# Fitting a minibinder to an EF-hand protein

Our target is an EF-hand domain-containing protein from an uncultured Sphingomonas species: MKTIIIGLALVASCTAARAQTGALPAHLAKMDVDGDGKLSQAEFASDRAKVHKMLDANRDGKVTAEEATAYFVKIAPAEDPKTVKRIAEITSADTNGDGTTVGEMVAVRNADFTKRDKNGDGFLTAEDM

We begin with this 70-residue minibinder: QELYDRVERLAEENGINLDFYEMPVVRVYRELKGKITEEEAIKQLKKYGPFDDKDLKDMAKIILLLKAQQ

In silico complex, binder last:
């Protein structure tokens, strides 16, 4: 009885949100701790540490290209576009070539946040998406 | 490819953030055959890294929803 309830109303315009209301996409809305319809920089980056922990097999705080590759190719074929994309997202964040840190993953997220935060007020809304 | 899109839609419909986690979700969905329980999904998910309990429940929910669409 999982009534997806035709979910159609929920997906009506995930890419063409109206400028009038600030409803965040539902997956980002969960990151909005105070429920005010906007997302702080810290909230936008809040999931990076746990993703890093998943990948950091030797717990040294650095996810090397070898570690990222080993994790993702265990799950899906190495040539799968998804595998390639996810590995590249991790390895491209590594600024000095000794492995990607949580801080480097957060910095990538913060740069994306800054590009989206049009008025510079430190919050993202649905209109910024 | 198509499975990742289905996972993304289900996660959005249910207010779940699965960034990077869609890959272990799809893997476990393919590994577990037939009708499964939340407990079975969580047990299998634990093989793919440390996840906190909330994320395990969210990931398992998506796996069960995928099975229900079959």

Let's look at the site, which is mostly helical. The target offers nonpolar and aromatic side chains at V51, M54, Y71, F72, I75 and I90, interspersed with the charges of D47, R48, K50, K82, R86 and E89. Its P25, A26 and H27 add a further patch.

Every structure and binding outcome here is computed, and none comes from an experiment. Each variant mutates the binder and is compared with the current lead, which at first is the starting design.

## 1. I16->Q, D19->R, P24->W

In the binder, I16 grazes target H27, D19 forms salt bridges with target R48 and R86, and P24 rests on target I75. This variant's predicted binding is far weaker than the current lead's, and it finds no reliable pose. Arginine facing two arginines is a plausible cause, though we cannot separate the three mutations.

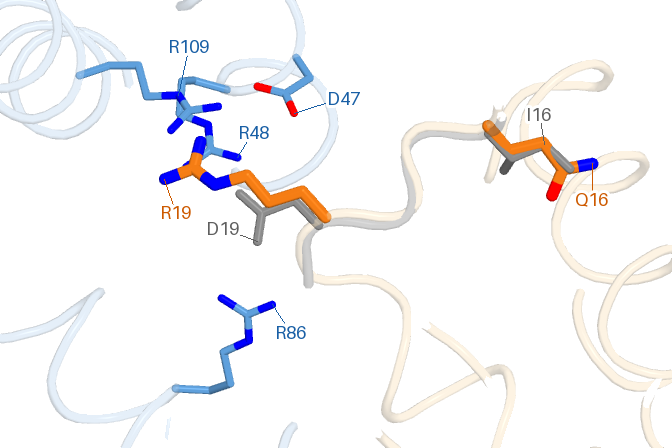
D19->R and I16->Q are overlaid on the earlier pose near target D47, R48 and R86, with old side chains gray, new ones orange and target residues blue. Dashes in these pictures mark polar contacts in a single prediction; the discussion ignores those that don't recur across predictions.

## 2. F20->W, Y21->E, Y48->W

F20 nestles among target R48, V51, F72, R86, E89 and I90, while Y21 lies against target K50, V51 and M54. Y48 touches target K74 and I75, and its backbone hydrogen-bonds to target Y71. Incorporating these mutations is predicted to reduce affinity sharply. No convincing complex emerges, perhaps because tryptophan crowds position 20 or glutamate suits a nonpolar patch poorly.

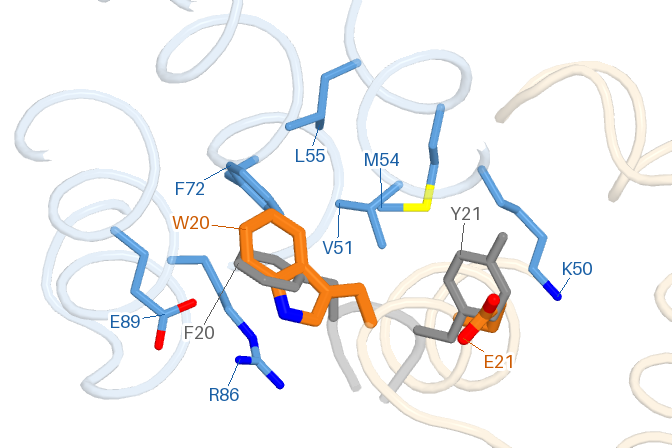
F20->W and Y21->E are shown with target V51, M54, F72 and R86.

## 3. Y4->F, M23->V, P50->D

Y4 leans on target K82, and P50 on target K53 and M54. From helix 2, M23 reaches target F72, I75, K82, T83 and R86. The binder bearing these mutations is expected to stick far worse than the current lead. Its placement is uncertain, but short, branched valine may lack methionine's reach.

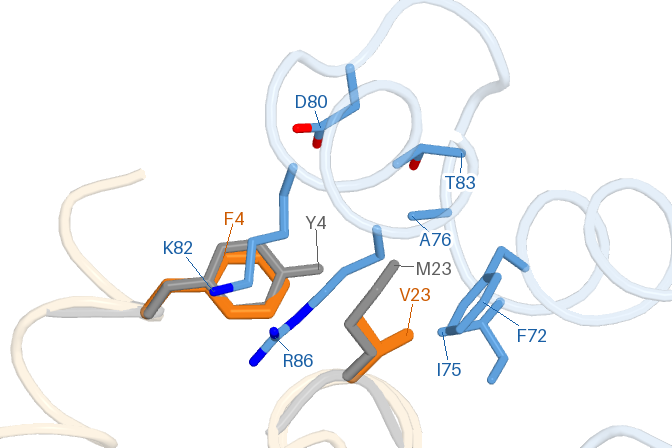
M23->V and Y4->F are overlaid on the earlier pose beside target F72, I75 and K82.

## 4. P24->F, F51->R

P24 sits against target I75, and the loop residue F51 against target M54. The computed consequence is greatly weakened binding.

F24 adds target Y71 to its contacts, but R51 finds no lasting partner. Binder F20 trades target R48 and I90 for M54, and binder N17 loses its hydrogen bond to target D47. The disturbance appears to spread well beyond the mutated positions.

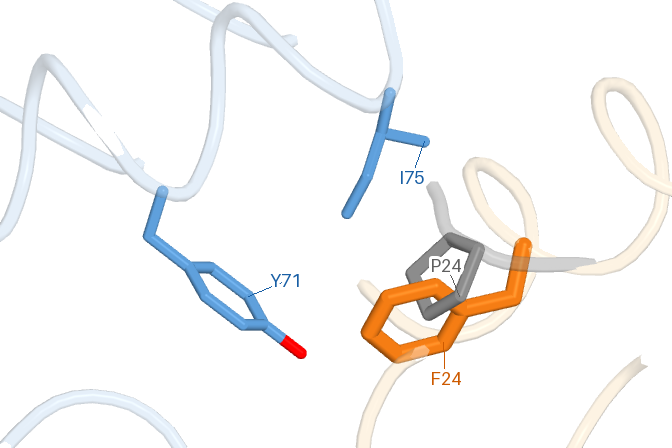
P24->F is shown beside target Y71 and I75.

## 5. F20->L, Y21->L, L65->F

The rings of F20 and Y21 together cover target residues including V51, M54, F72 and I90, whereas L65 makes no consistent contact. With these mutations, the prediction is that the binder may well bind less avidly.

L20 keeps only target V51, F72 and R86, and L21 only target M54. Hydrogen bonds from binder E12 and Y48 also disappear. Leucine is nonpolar, but it probably covers too little of this surface.

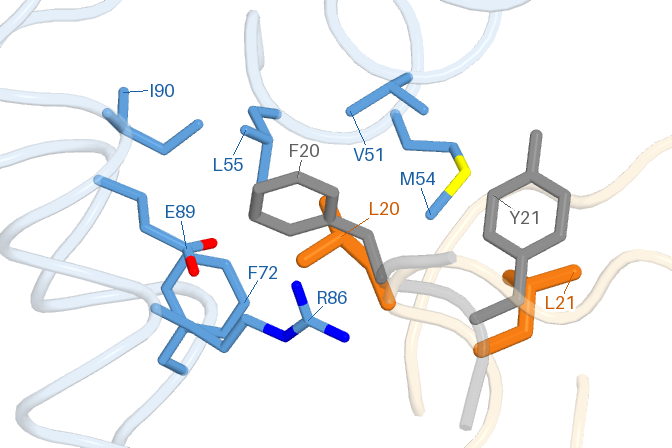
F20->L and Y21->L appear with target V51, M54, F72 and I90.

## 6. Y21->F, M23->K, Y48->F

Y21 contacts target K50, V51 and M54, and Y48 contacts target Y71, K74 and I75. M23 lies between the target's nonpolar F72 and I75 and its basic K82 and R86. There is reason to expect much weaker binding from this variant. It has no dependable pose, and I suspect the lysine's charge, although the two lost hydroxyls could contribute.

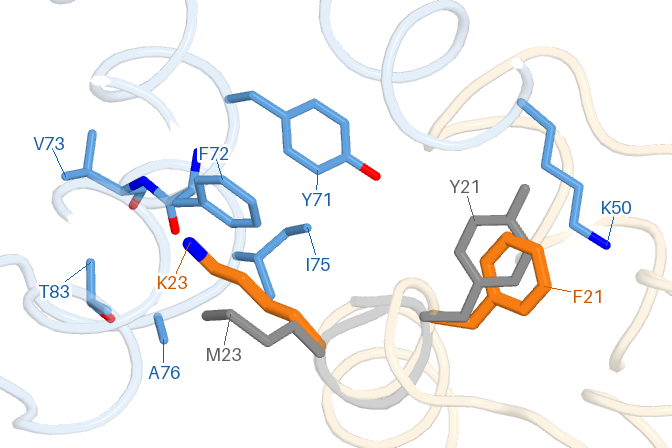
M23->K and Y21->F are overlaid on the earlier pose with target K50, Y71, F72 and I75.

## 7. M23->L, G34->N, E39->A

Of these three, only M23 steadily touches the target, around F72 and K82. This variant's modelled binding is on par with the current lead's. L23 retains target F72, I75 and K82 while letting go of T83 and R86, so a nonpolar side chain of similar size seems acceptable. We keep the starting design.

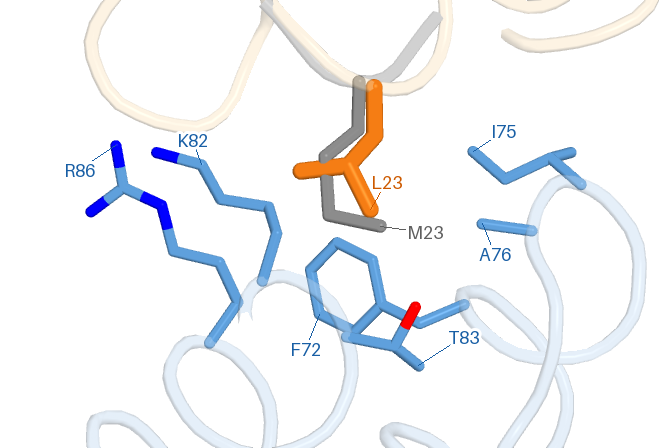
M23->L is shown among target F72, I75, K82 and R86.

## 8. Q1->I, F20->M

Q1 only brushes target P81, while F20 occupies the patch around target V51, F72 and I90. Incorporating this pair is predicted to reduce affinity. I1 has no stable contact, and M20 holds target V51, R86, E89 and I90 but loses R48 and F72. The missing ring is the likelier explanation.

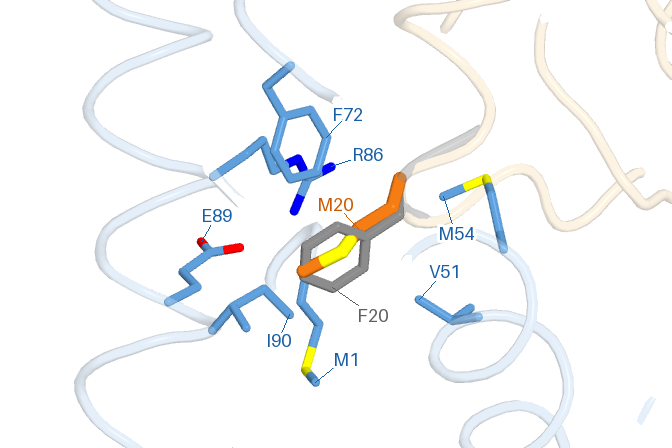
F20->M appears with target V51, F72, R86, E89 and I90.

## 9. Y4->Q, D19->E

Y4 rests on target K82, and D19 pairs with target R48 and R86 despite the nearby negative charge of target D47. The resulting binder is expected to stick less well than the current lead.

Q4 hardly reaches target K82. E19 stays near target D47 and R48 but swaps R86 for R109. Either the lost packing or the redirected salt bridge could matter, since conserving a charge need not conserve its partners.

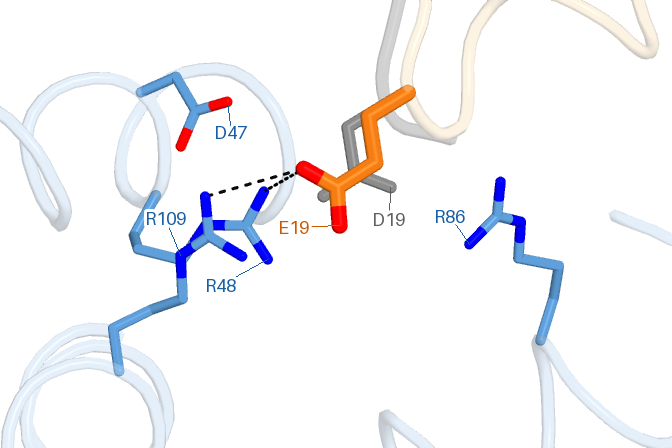
D19->E is shown with target D47, R48, R86 and R109.

## 10. R27->F, L65->I

R27, in helix 2, lies against target I75, while L65, in helix 4, has no steady target partner. The computed consequence is strengthened binding.

F27 also contacts target I75, and I65 remains without a partner. A nonpolar ring plausibly suits isoleucine better than a charged arginine does, though I65 might help within the binder. We carry both mutations forward in the current lead.

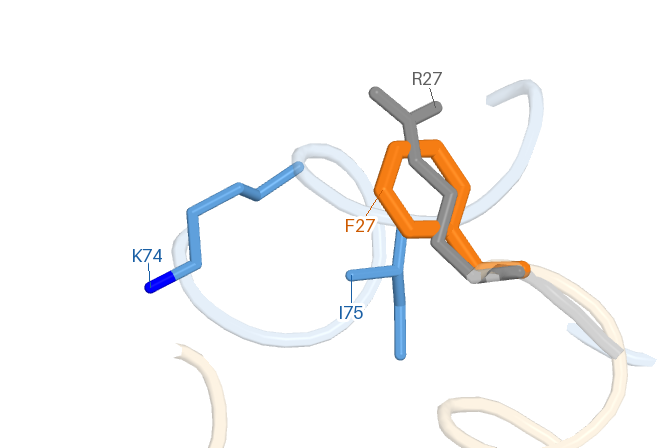
R27->F is shown beside target K74 and I75.

## 11. E12->L, P24->I

E12, in helix 1, touches target P25 and A26 and hydrogen-bonds to target H27 and the A26 backbone. P24 rests on target I75. With these mutations, the binder may well bind far less avidly, according to the prediction.

L12 keeps only target A26, and I24 moves to target Y71. Binder N17 again loses its hydrogen bond to target D47, an echo of variant 4 that suggests replacing the proline shifts the interface.

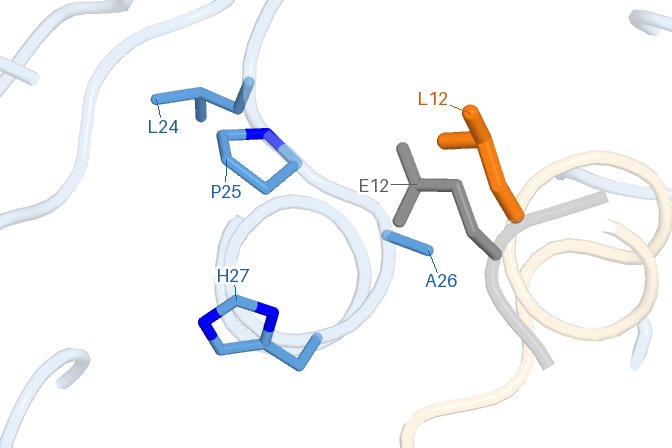
E12->L appears with target L24, P25, A26 and H27.

## 12. E12->M, M23->E, K54->E

E12 hydrogen-bonds to target A26 and H27, M23 contacts target F72, K82, T83 and R86, and K54 sits near the like charge of target K30. We have reason to expect these mutations to make binding much weaker. No clear pose results. Even with basic neighbors, a glutamate may be costly to bury against target F72.

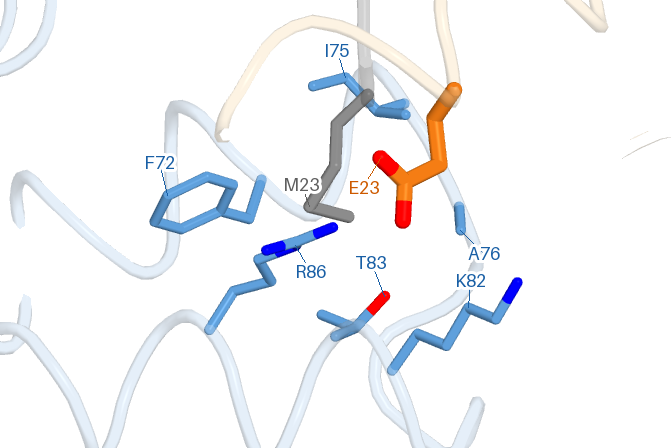
M23->E is shown among target F72, I75, K82 and R86.

## 13. E12->L, I16->F, D52->E

E12 engages target P25, A26 and H27, I16 skims target H27 and K30, and D52 has no regular contact. This variant's predicted binding is stronger than the current lead's.

L12 rests on target P25, F16 just grazes target H27, and E52 stays unengaged. Elsewhere, binder E8 gains a salt bridge to target K82, while binder N17 settles against target D47 and adds a backbone hydrogen bond to target K50. The benefit may therefore be indirect.

All three mutations join the current lead. Notice that E12->L was also in variant 11, which casts more suspicion on P24->I.

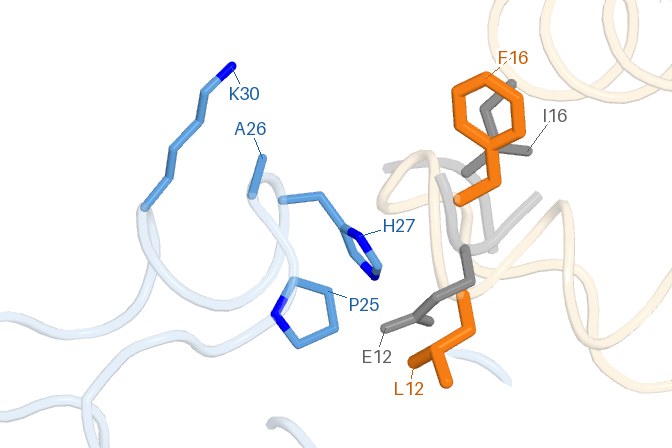
E12->L and I16->F appear with target P25, A26, H27 and K30.

## 14. M23->F, P50->V

M23 now touches target F72, K82 and R86, and P50 touches target K53. Incorporating these mutations is expected to cut affinity severely, and the binder cannot be placed reliably. A rigid ring may not fit where methionine does, or the loop may depend on its proline.

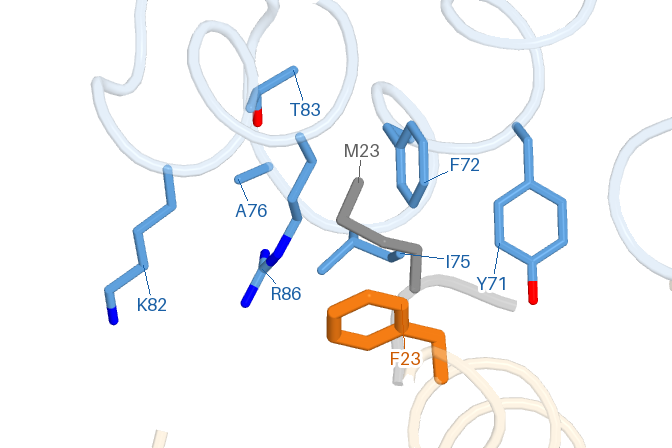
M23->F is shown with target F72, I75, K82 and R86.

## 15. L12->A, E22->D, P24->S

L12 contacts target P25, and P24 contacts target I75. E22 lies along target K82 and forms salt bridges with it and target R86. The binder bearing these mutations is predicted to stick far worse than the current lead.

A12 only brushes target A26 and H27, D22 keeps its bridges without the packing, and S24 hydrogen-bonds to target Y71. Binder E8 also loses its bridge to target K82. Polar contacts apparently cannot make up for the lost packing.

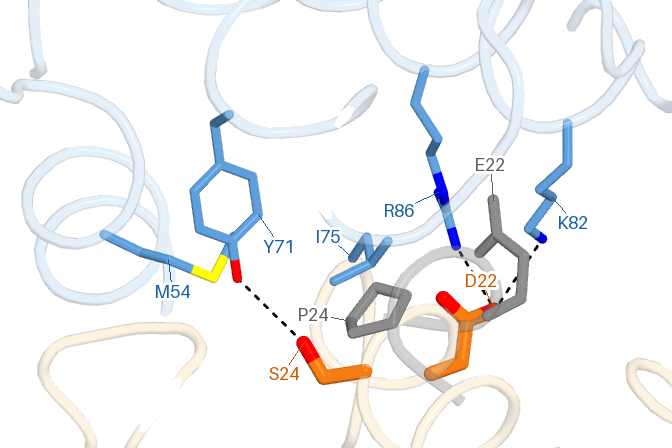
E22->D and P24->S appear with target Y71, I75, K82 and R86.

## 16. G15->I, N17->I, F27->S

G15 skims target P25, A26 and H27. N17 touches target H27 and hydrogen-bonds to target D47 and K50, and F27 covers target I75. The modelled consequence is greatly weakened binding, with no trustworthy pose. Branched isoleucines could strain the loop and remove its side-chain hydrogen bonding, while serine offers little nonpolar surface.

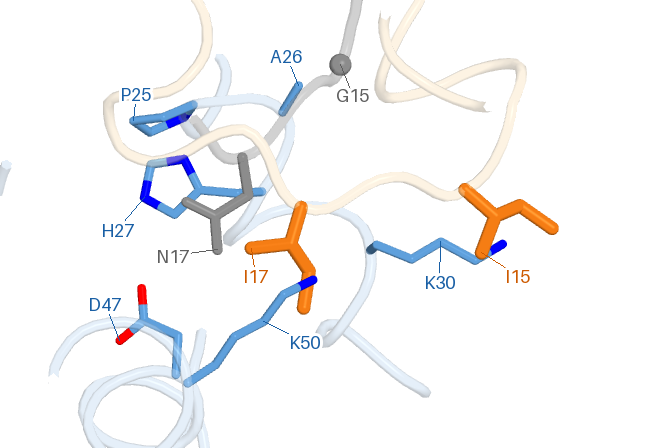
N17->I and G15->I are shown with target P25, H27, D47 and K50.

## 17. Y4->W, F20->D, F27->R

Y4 meets target K82, F27 meets target I75, and F20 sits among target V51, F72, R86, E89 and I90. With these mutations, the modelled binder may well bind much less avidly. Its position is unresolved, but placing aspartate among nonpolar residues and beside target E89 is one likely cost.

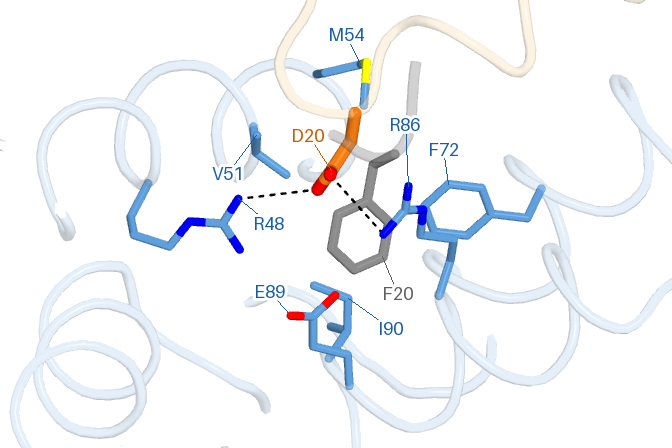
F20->D appears among target V51, F72, R86, E89 and I90.

## 18. F20->I, P50->D

F20 fills the patch around target F72, and P50 leans on target K53. There is reason to expect this pair to make binding far weaker, and no credible pose is found. Isoleucine may be the wrong shape to replace the ring, but P50->D also appeared in variant 3 and could share the blame.

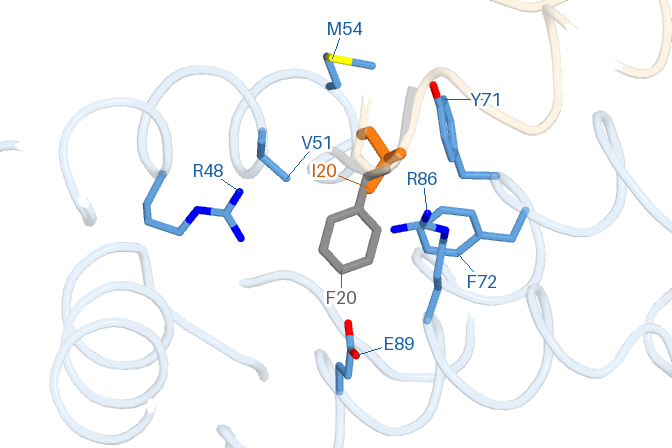
F20->I is shown with target V51, M54, F72 and R86.

## 19. M23->L, F27->R

M23 contacts target F72, K82 and R86, and F27 contacts target I75. This variant's predicted binding is far weaker than the current lead's.

L23 keeps methionine's partners and adds target I75, which R27 also touches. Binder Y21 loses a hydrogen bond to the backbone of target K50. These contacts hardly explain so large a drop. Variants 7 and 10 point toward the loss of F27, though leucine may behave differently in this background.

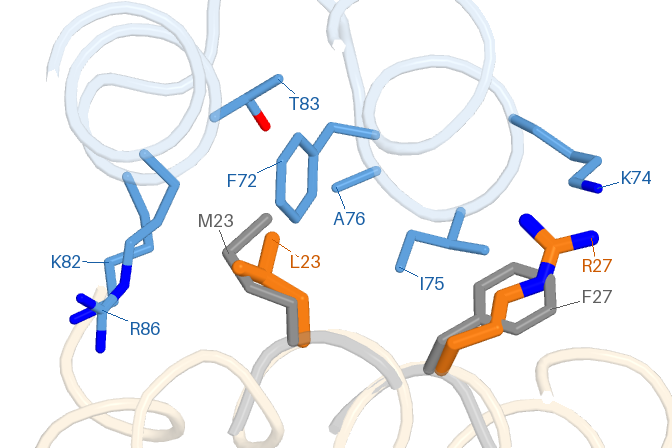
M23->L and F27->R appear with target F72, I75, K82 and R86.

## What this target wants

The best design is variant 13, which carries E12->L, I16->F, R27->F, D52->E and L65->I. Its interface is modelled with confidence, and its predicted binding is far better than the starting design's.

Here is its sequence: QELYDRVERLALENGFNLDFYEMPVVFVYRELKGKITEEEAIKQLKKYGPFEDKDLKDMAKIILILKAQQ

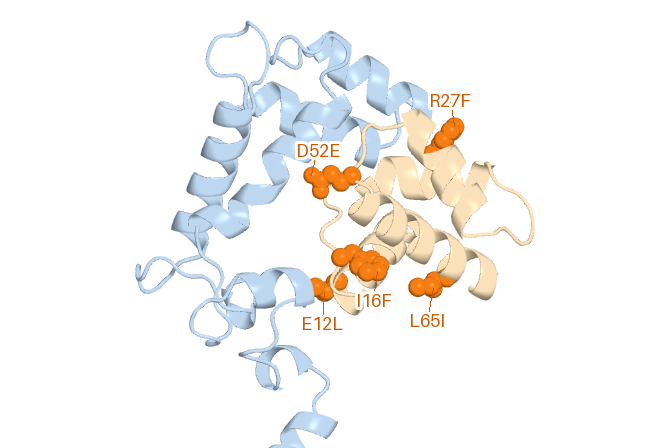
The whole final complex shows the target in pale blue, the binder in pale orange and the side chains that differ from the start as orange spheres.

The predictions favor a nonpolar center on the binder. F20 fits against target V51, F72 and I90, and Y21 against target K50, V51 and M54. Position 23 suits methionine, with leucine tolerated in the starting background. P24, F27 and Y48 gather around target I75.

Around that center, they favor keeping binder N17 for hydrogen bonds to target D47 and K50, and the acidic E8, D19 and E22 facing the target's basic R48, K82 and R86. Binder Y4, L12, P50 and F51 supply further packing.

They argue against putting charge at binder positions 20, 21 and 23, reversing the charge at 19, or replacing F20, P24 or P50, since every variant that did so fared worse. Because the mutations always came in groups, each of these preferences remains an inference.